Interviewer: The target is a T9SS type A sorting domain-containing protein from Nonlabens, possibly just one domain of it.

Target sequence: MTTASTGEATDSSIRLYPNPAHKFIKITANNPIKSVSITEMHGRMISQTQFTGISNEQRVELAQLVSGIYFVTVKSDVGEKVEKLIVH

Starting binder: GIVVEERRGGKLVPVVYAWPNIDQKKLKEIIEKMDFLEEDKRRAIRNIREIVKNKNVTHRLLKKEGNKLIFSYLVKNKDGSLEKQTTTFVLRLQ

Co-folded model of the target and the binder:
């Protein structure tokens, strides 16, 4: 799902793996990664990680999320991308 | 170390815990006393424990602000540079 709206661009370079995931995910992009948000399917935000915005690669611990489907919003210096994450 | 800011008497006060390693038991004790759903507290505790297992994570600070636990830390990258990261957990009141 593309979540680009008024004022936000999509950064299509953002990749997130593994998916399905268990304990962590890695995120890569062509631009520095600013934040990663994890949201339940029904809209409740569980956590958000902010970075200093200097690295194009980041690791986010999933902290034993219950198995299921989550939305992960990744923001970079140039835009954002929403990915559906399957957690085992 | 771990610094937990708690509202006491209408004022936020820092509570400082020495690191290394000894604070993981204290971290659990502190969070378990908070008035949030147990599932959310367990998730936050486990996530923080996984983050601190990384030997390159230092200068850890935990703050409580309303329904949020805000965990800040420095991560030492392979090139030796330090990157500040902040993980915020959103918890539901019990």
């Amino acid at each position: 799902m593309t979540t680009a709206s008024t004022g936000e661009a999509t950064d299509s370079s953002i990749r997130l793996y593994p998916n399905p995931a268990h304990k962590f995910i890695k995120i890569t992009a062509n631009n520095p990664i600013k934040s990663v948000s994890i949201t339940e399917m029904h809209g409740r935000m569980i956590s958000q990680t902010q970075f200093t915005g200097i690295s194009n690669e980041q690791r986010v611990e999933l902290a034993q999320l219950v198995s299921g489907i989550y939305f992960v919003t990744v923001k970079s210096d140039v835009g954002e991308k929403v990915e559906k994450l399957i957690v085992h | 170390g771990i610094v937990v800011e708690e509202r006491r008497g209408g004022k936020l006060v820092p509570v400082v815990y020495a690191w290394p390693n000894i604070d993981q038991k204290k971290l659990k004790e502190i969070i378990e006393k908070m008035d949030f759903l147990e599932e959310d507290k367990r998730r936050a505790i486990r996530n923080i424990r996984e983050i601190v297992k990384n030997k390159n994570v230092t200068h850890r600070l935990l703050k409580k602000e309303g329904n949020k636990l805000i965990f800040s830390y420095l991560v030492k990258n392979k090139d030796g540079s330090l990157e500040k990261q902040t993980t915020t957990f959103v918890l539901r009141l019990q």

How does this minibinder sit?

Designer: Its fifth strand pairs with the target's strand, making backbone hydrogen bonds to target Ile46, Gln48, Gln50 and Thr52. Its second helix lies against target Glu61. All structures and binding effects here are computed, not measured.

Interviewer: Take Asn47 to Met, Lys84 to Glu and Thr86 to Gln. The originals hydrogen-bond to the backbone of target Glu61, Thr52 and Gln50, respectively. What's the likely effect?

Designer: Likely a large loss in predicted binding. No reliable complex emerges. Methionine lacks asparagine's hydrogen-bonding amide, which may matter, but the replacements can't be judged separately.

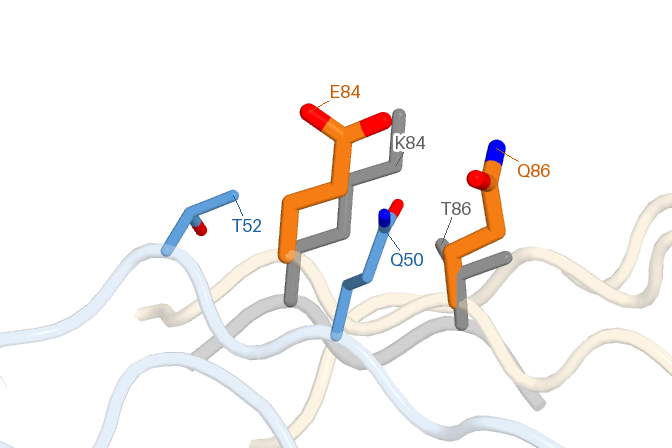
Lys84 to Glu and Thr86 to Gln near target Gln50 and Thr52, with old side chains gray, new ones orange and target residues blue. The close-ups each come from a single predicted structure, whose polar contacts are dashed; only those that persist from model to model count as bonds in the text.

Interviewer: Consider Glu83 to Arg, Gln85 to Trp and Arg92 to Asn. The old residues touch target Thr52 and Gln58, Phe51, and Arg44, respectively. Which way does affinity move?

Designer: Sharply downward, by prediction. The binder relocates to the target's N-terminus, with its Trp85 against target Ser5, Thr6 and Gly7. The original strand pairing apparently doesn't suit this combination.

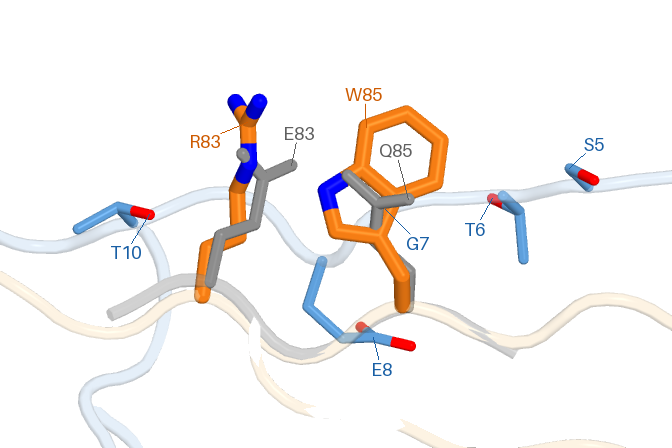
Glu83 to Arg and Gln85 to Trp, with target Ser5, Thr6, Gly7, Glu8 and Thr10.

Interviewer: Do Asp40 to Gln, Glu83 to Arg and Val90 to His favour binding? Binder Asp40 grazes target Arg44, Glu83 bonds to target Gln58, and Val90 rests on target Met45 while pairing with Ile46.

Designer: They strongly disfavour predicted binding, leaving the placement uncertain. Polar histidine may suit the methionine less than valine does.

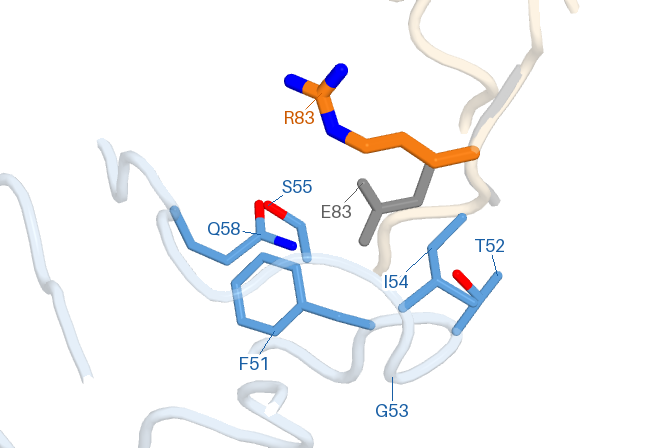
Glu83 to Arg beside target Phe51, Thr52 and Gln58.

Interviewer: What about Arg43 to Glu, Glu83 to Ala and Arg92 to Lys? Both arginines sit near target Arg44, and Glu83 has its bond to target Gln58.

Designer: A heavy loss is expected, with no dependable arrangement. Glutamate should ease the charge repulsion, but alanine cannot bond to target Gln58, which might outweigh that.

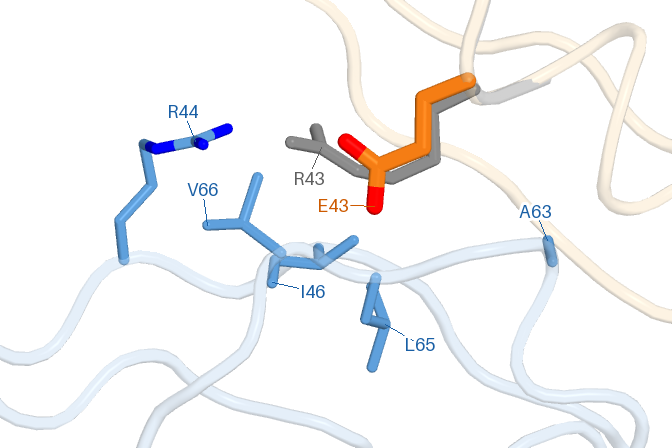
Arg43 to Glu near target Arg44, Ala63 and Val66.

Interviewer: Where do Arg46 to Asn, Glu50 to Asp and Lys84 to Leu take affinity? The originals brush target Ala63, press on Glu61 and pair with Thr52, respectively.

Designer: Far downward in the prediction. Binder Asn46 grazes target Gln64, Asp50 still faces target Glu61, and Leu84 keeps its pairing and adds packing on target Thr52. These contacts don't explain the drop.

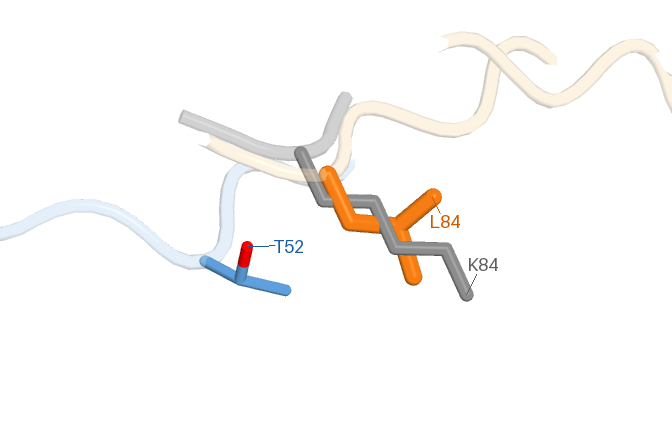
Lys84 to Leu beside target Thr52.

Interviewer: Comment on Glu39 to Leu, Tyr73 to His and Arg92 to Tyr. The first two lightly touch target Val66 and Thr49, and the arginine leans on target Arg44.

Designer: They heavily disfavour modelled binding, and no convincing complex forms. Removing a like-charge pair is apparently not enough.

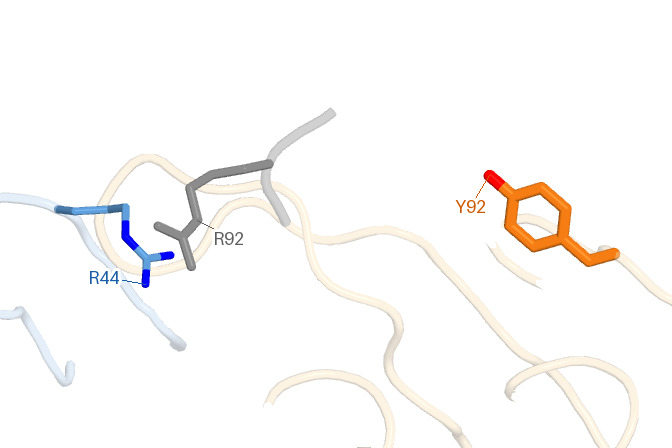
Arg92 to Tyr beside target Arg44.

Interviewer: What follows from Arg43 to Met, Asn47 to Ile and Phe89 to Trp? The originals neighbour target Arg44, bond to Glu61's backbone, and skim Ile46 and Ser47, respectively.

Designer: Likely a large drop in predicted binding. Binder Met43 grazes target Ala63 and Leu65, Ile47 meets target Leu62 and Ala63, and Trp89 meets target Ser47. As with methionine at 47, nonpolar packing may poorly replace a hydrogen bond.

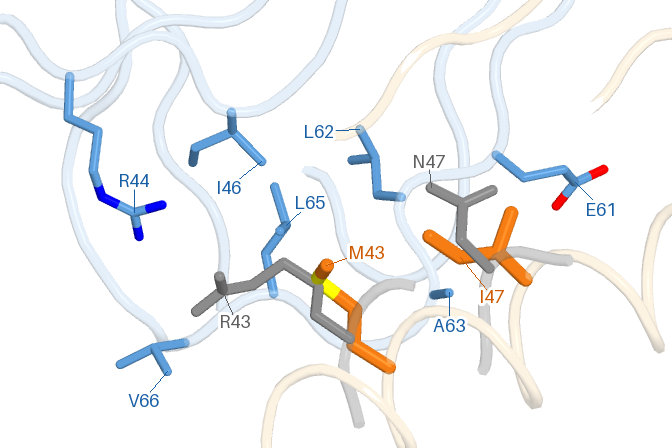
Arg43 to Met and Asn47 to Ile near target Arg44, Glu61, Leu62 and Ala63.

Interviewer: How does affinity move with Glu39 to Ala, Glu50 to Asp and Phe89 to Ala? The glutamates touch target Val66 faintly and Glu61 closely, and the phenylalanine skims the target's strand.

Designer: Steeply downward, as computed, without a trustworthy placement. Losing the large ring could weaken the binder's own packing.

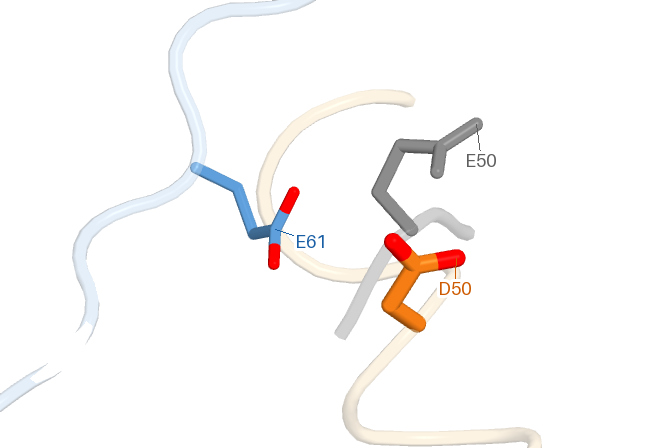
Glu50 to Asp beside target Glu61.

Interviewer: Do Lys55 to Phe, Asn56 to Pro and Ser72 to Glu help or hinder? None of the originals touches the target consistently.

Designer: They favour predicted binding, so this mutant becomes the running best. The new residues make no lasting contact either, but binder Asn47 gains packing on target Glu61 and hydrogen bonds to the backbone of Ala63 and Gln64. Binder Arg43 no longer crowds target Arg44. Proline may stiffen the loop after the helix and help seat it, though no replacement is isolated.

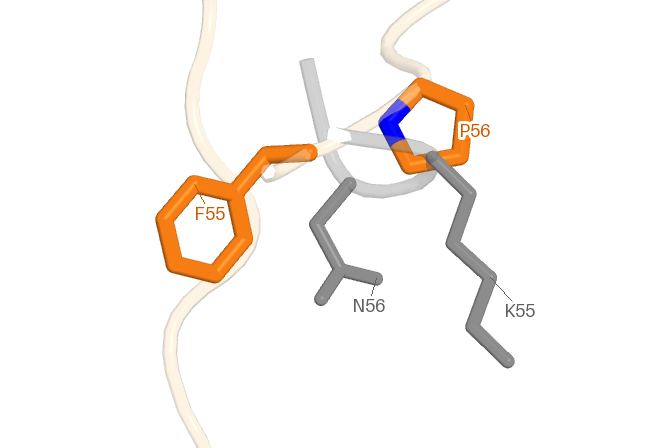
Lys55 to Phe and Asn56 to Pro, with no target residue close enough to draw.

Interviewer: On that background, what's the likely effect of Asn54 to Trp, Glu83 to Trp and Phe89 to Leu? The originals touch target Arg59 and Glu61, Gln58, and, faintly, Ile46, Ser47 and Gln64.

Designer: A large loss is predicted, with no clear docking position. The tryptophans displace side chains that hydrogen-bond to target Glu61 and Gln58, and may be too bulky there.

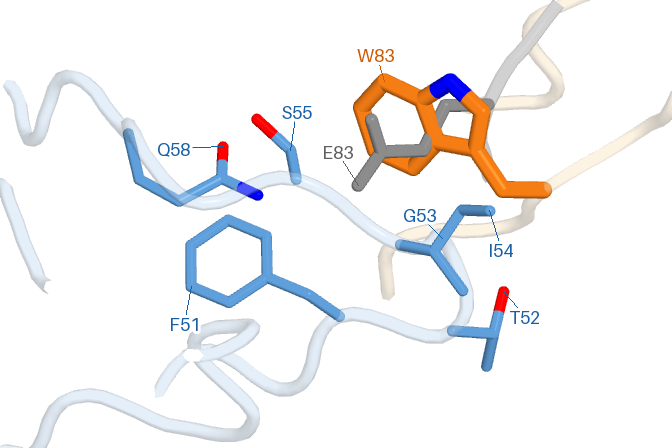
Glu83 to Trp beside target Phe51, Thr52 and Gln58.

Interviewer: Which direction for Glu50 to Phe, Lys84 to Leu and Thr86 to Ser? The old residues contact target Glu61 and Ala63, Thr52, and Gln50, respectively.

Designer: Far downward by prediction, and the complex is uncertain. Threonine's branched side chain favours strands, so serine, like glutamine earlier, may support the pairing less well.

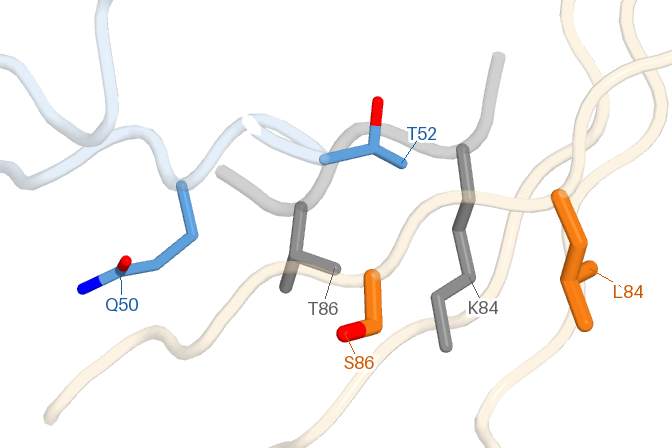
Lys84 to Leu and Thr86 to Ser near target Gln50 and Thr52.

Interviewer: Comment on Val16 to Pro, Tyr17 to Glu and Lys64 to Arg, all at strand positions without regular target contact.

Designer: They strongly disfavour computed binding, giving no credible complex. Proline lacks the backbone hydrogen that sheets use, so the binder's fold may suffer.

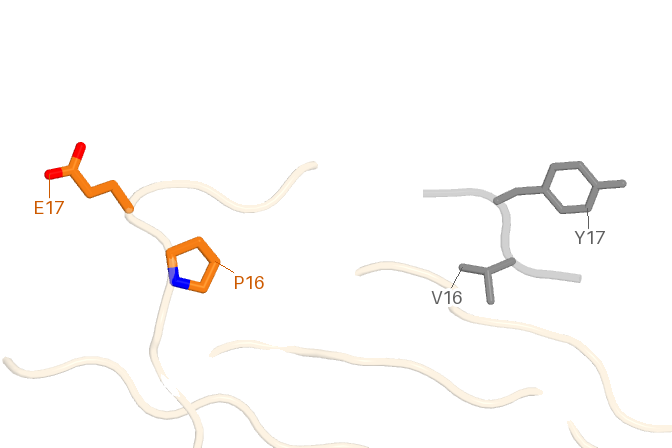
Val16 to Pro and Tyr17 to Glu, with no target residue within drawing range.

Interviewer: And Val16 to Pro and Tyr17 to Glu with Asn67 to Asp, at a loop position also lacking steady contact?

Designer: Another large loss is expected, again without a settled placement. That points toward the shared pair, without separating proline from glutamate.

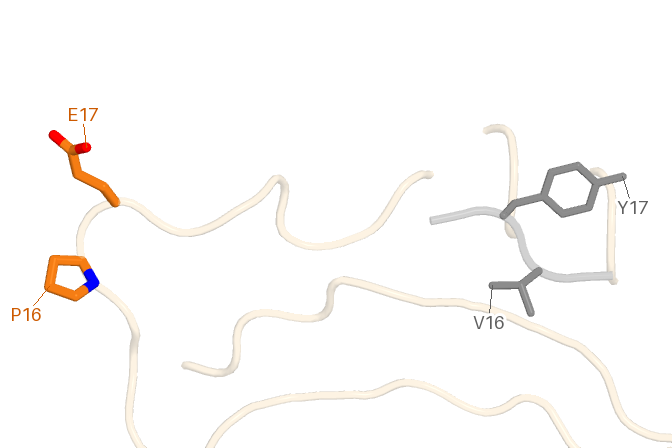
Val16 to Pro and Tyr17 to Glu, with no target residue nearby.

Interviewer: Where does affinity go with Ala18 to Ser, His59 to Lys and Leu61 to Arg? None of these binder positions holds a target contact.

Designer: Upward, by prediction, and all three join the running best. They still make no steady contact, but the binder's first strand engages. Its Glu6 rests on target Thr52, and its Arg7 bonds to the backbone of target Thr52 and Gly53. The replacements may subtly reposition the sheet.

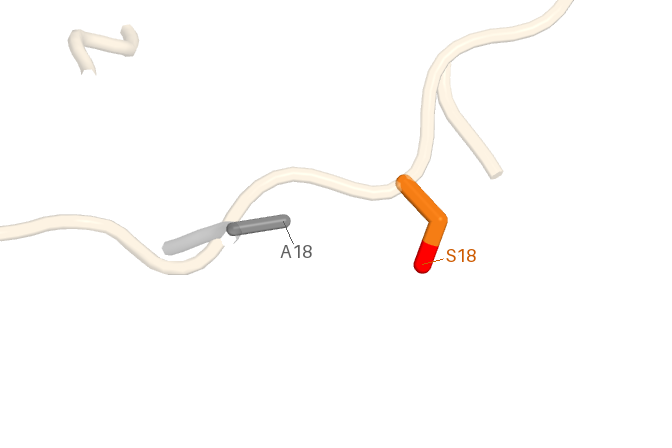
Ala18 to Ser, with no target residue close enough to show.

Interviewer: Do Glu50 to Gly, Thr88 to Asn and Arg92 to His favour binding? The originals lie on target Glu61 and Ala63, pair with Gln48, and neighbour Arg44, respectively.

Designer: They greatly disfavour it in the model. Binder Asn88 keeps its pairing and His92 bonds to target Arg44, while new salt bridges form elsewhere. But binder Gly50 hardly reaches target Glu61, and Asn47 loses contacts with target Glu61 and Ala63. Glycine may loosen the helix and its packing.

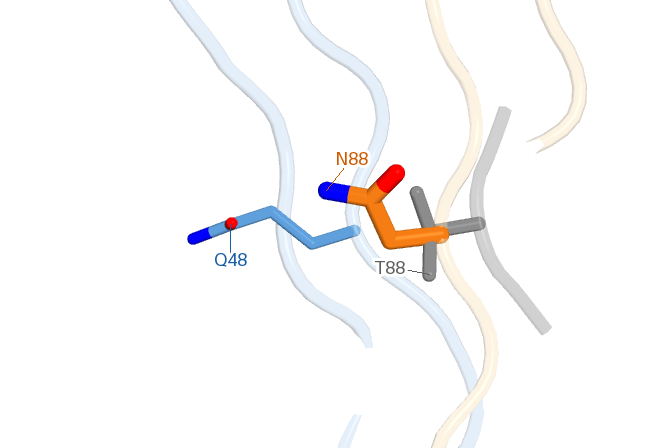
Thr88 to Asn beside target Gln48.

Interviewer: What's expected from Arg46 to Leu, Gln85 to Tyr and Thr88 to Asn? The old residues bond to target Ala63's backbone, lie against Phe51, and pair with Gln48, respectively.

Designer: Likely a severe loss in modelled binding, with no reliable placement. Leucine cannot make arginine's hydrogen bond, and asparagine suits strands less than threonine, so either could contribute.

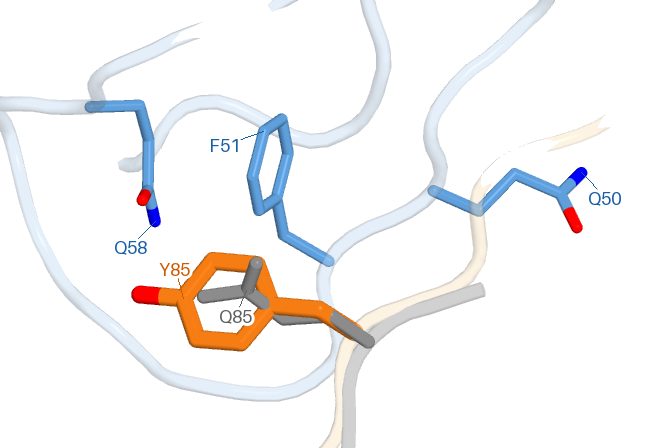
Gln85 to Tyr near target Gln50, Phe51 and Gln58.

Interviewer: Which way with Arg7 to Gln, Glu50 to Met and Tyr73 to Leu? Binder Arg7 bonds to target Thr52 and Gly53 and forms a salt bridge with Asp77. The others touch target Glu61 and Ala63, and, faintly, Thr49.

Designer: Downward in the prediction. Binder Gln7 and Leu73 keep no steady contact, and Met50 retains only target Glu61. Neutral glutamine cannot supply the salt bridge, a plausible cause.

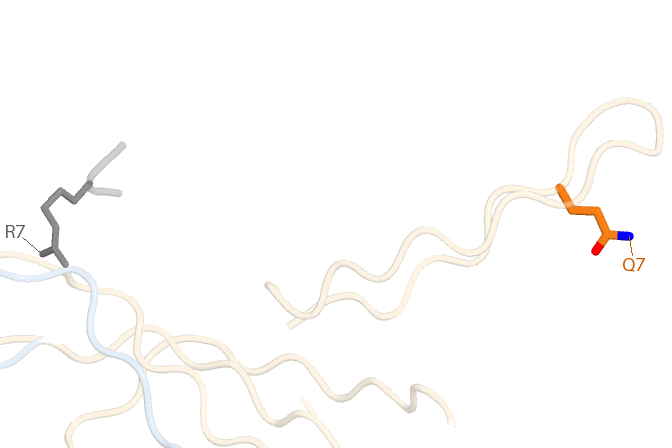
Arg7 to Gln, with no target residue near enough to draw.

Interviewer: Which design is best overall?

Designer: The one carrying Ala18 to Ser, Lys55 to Phe, Asn56 to Pro, His59 to Lys, Leu61 to Arg and Ser72 to Glu. Its interface is confidently modelled, with binder Phe55 now on target Arg59, and its predicted binding far exceeds the start's.

Final binder: GIVVEERRGGKLVPVVYSWPNIDQKKLKEIIEKMDFLEEDKRRAIRNIREIVKNFPVTKRRLKKEGNKLIFEYLVKNKDGSLEKQTTTFVLRLQ

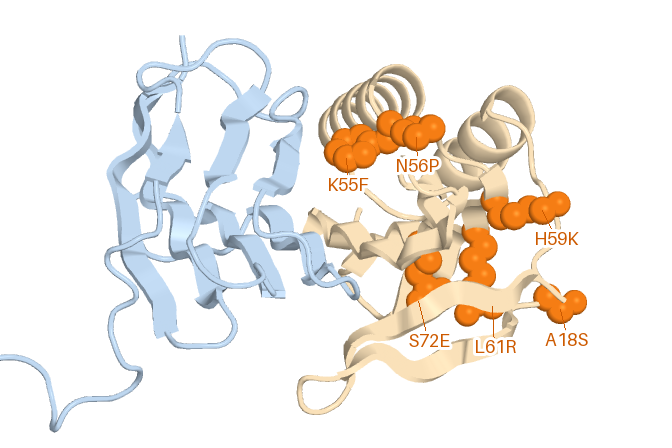
The final complex, with the target pale blue, the binder pale orange and changed side chains as orange spheres.

Interviewer: What does this target want from a binder?

Designer: The predictions favour a strand paired along target Ile46 to Thr52, with threonines at binder 86 to 88 and a compact nonpolar Val90 on target Met45. They favour hydrogen-bonding side chains on the helix, with binder Arg46 and Asn47 reaching the target backbone around Ala63, and Asn54 reaching target Arg59 and Glu61. Binder Glu50 stays despite its like-charged neighbour, and Arg7 supplies a positive partner for target Asp77.

They disfavour combinations that put proline in the second strand, glycine in the helix, or nonpolar groups in place of those hydrogen bonds. Both gains come from positions that had no steady target contact. Since replacements always come in groups, each single-position preference remains an inference.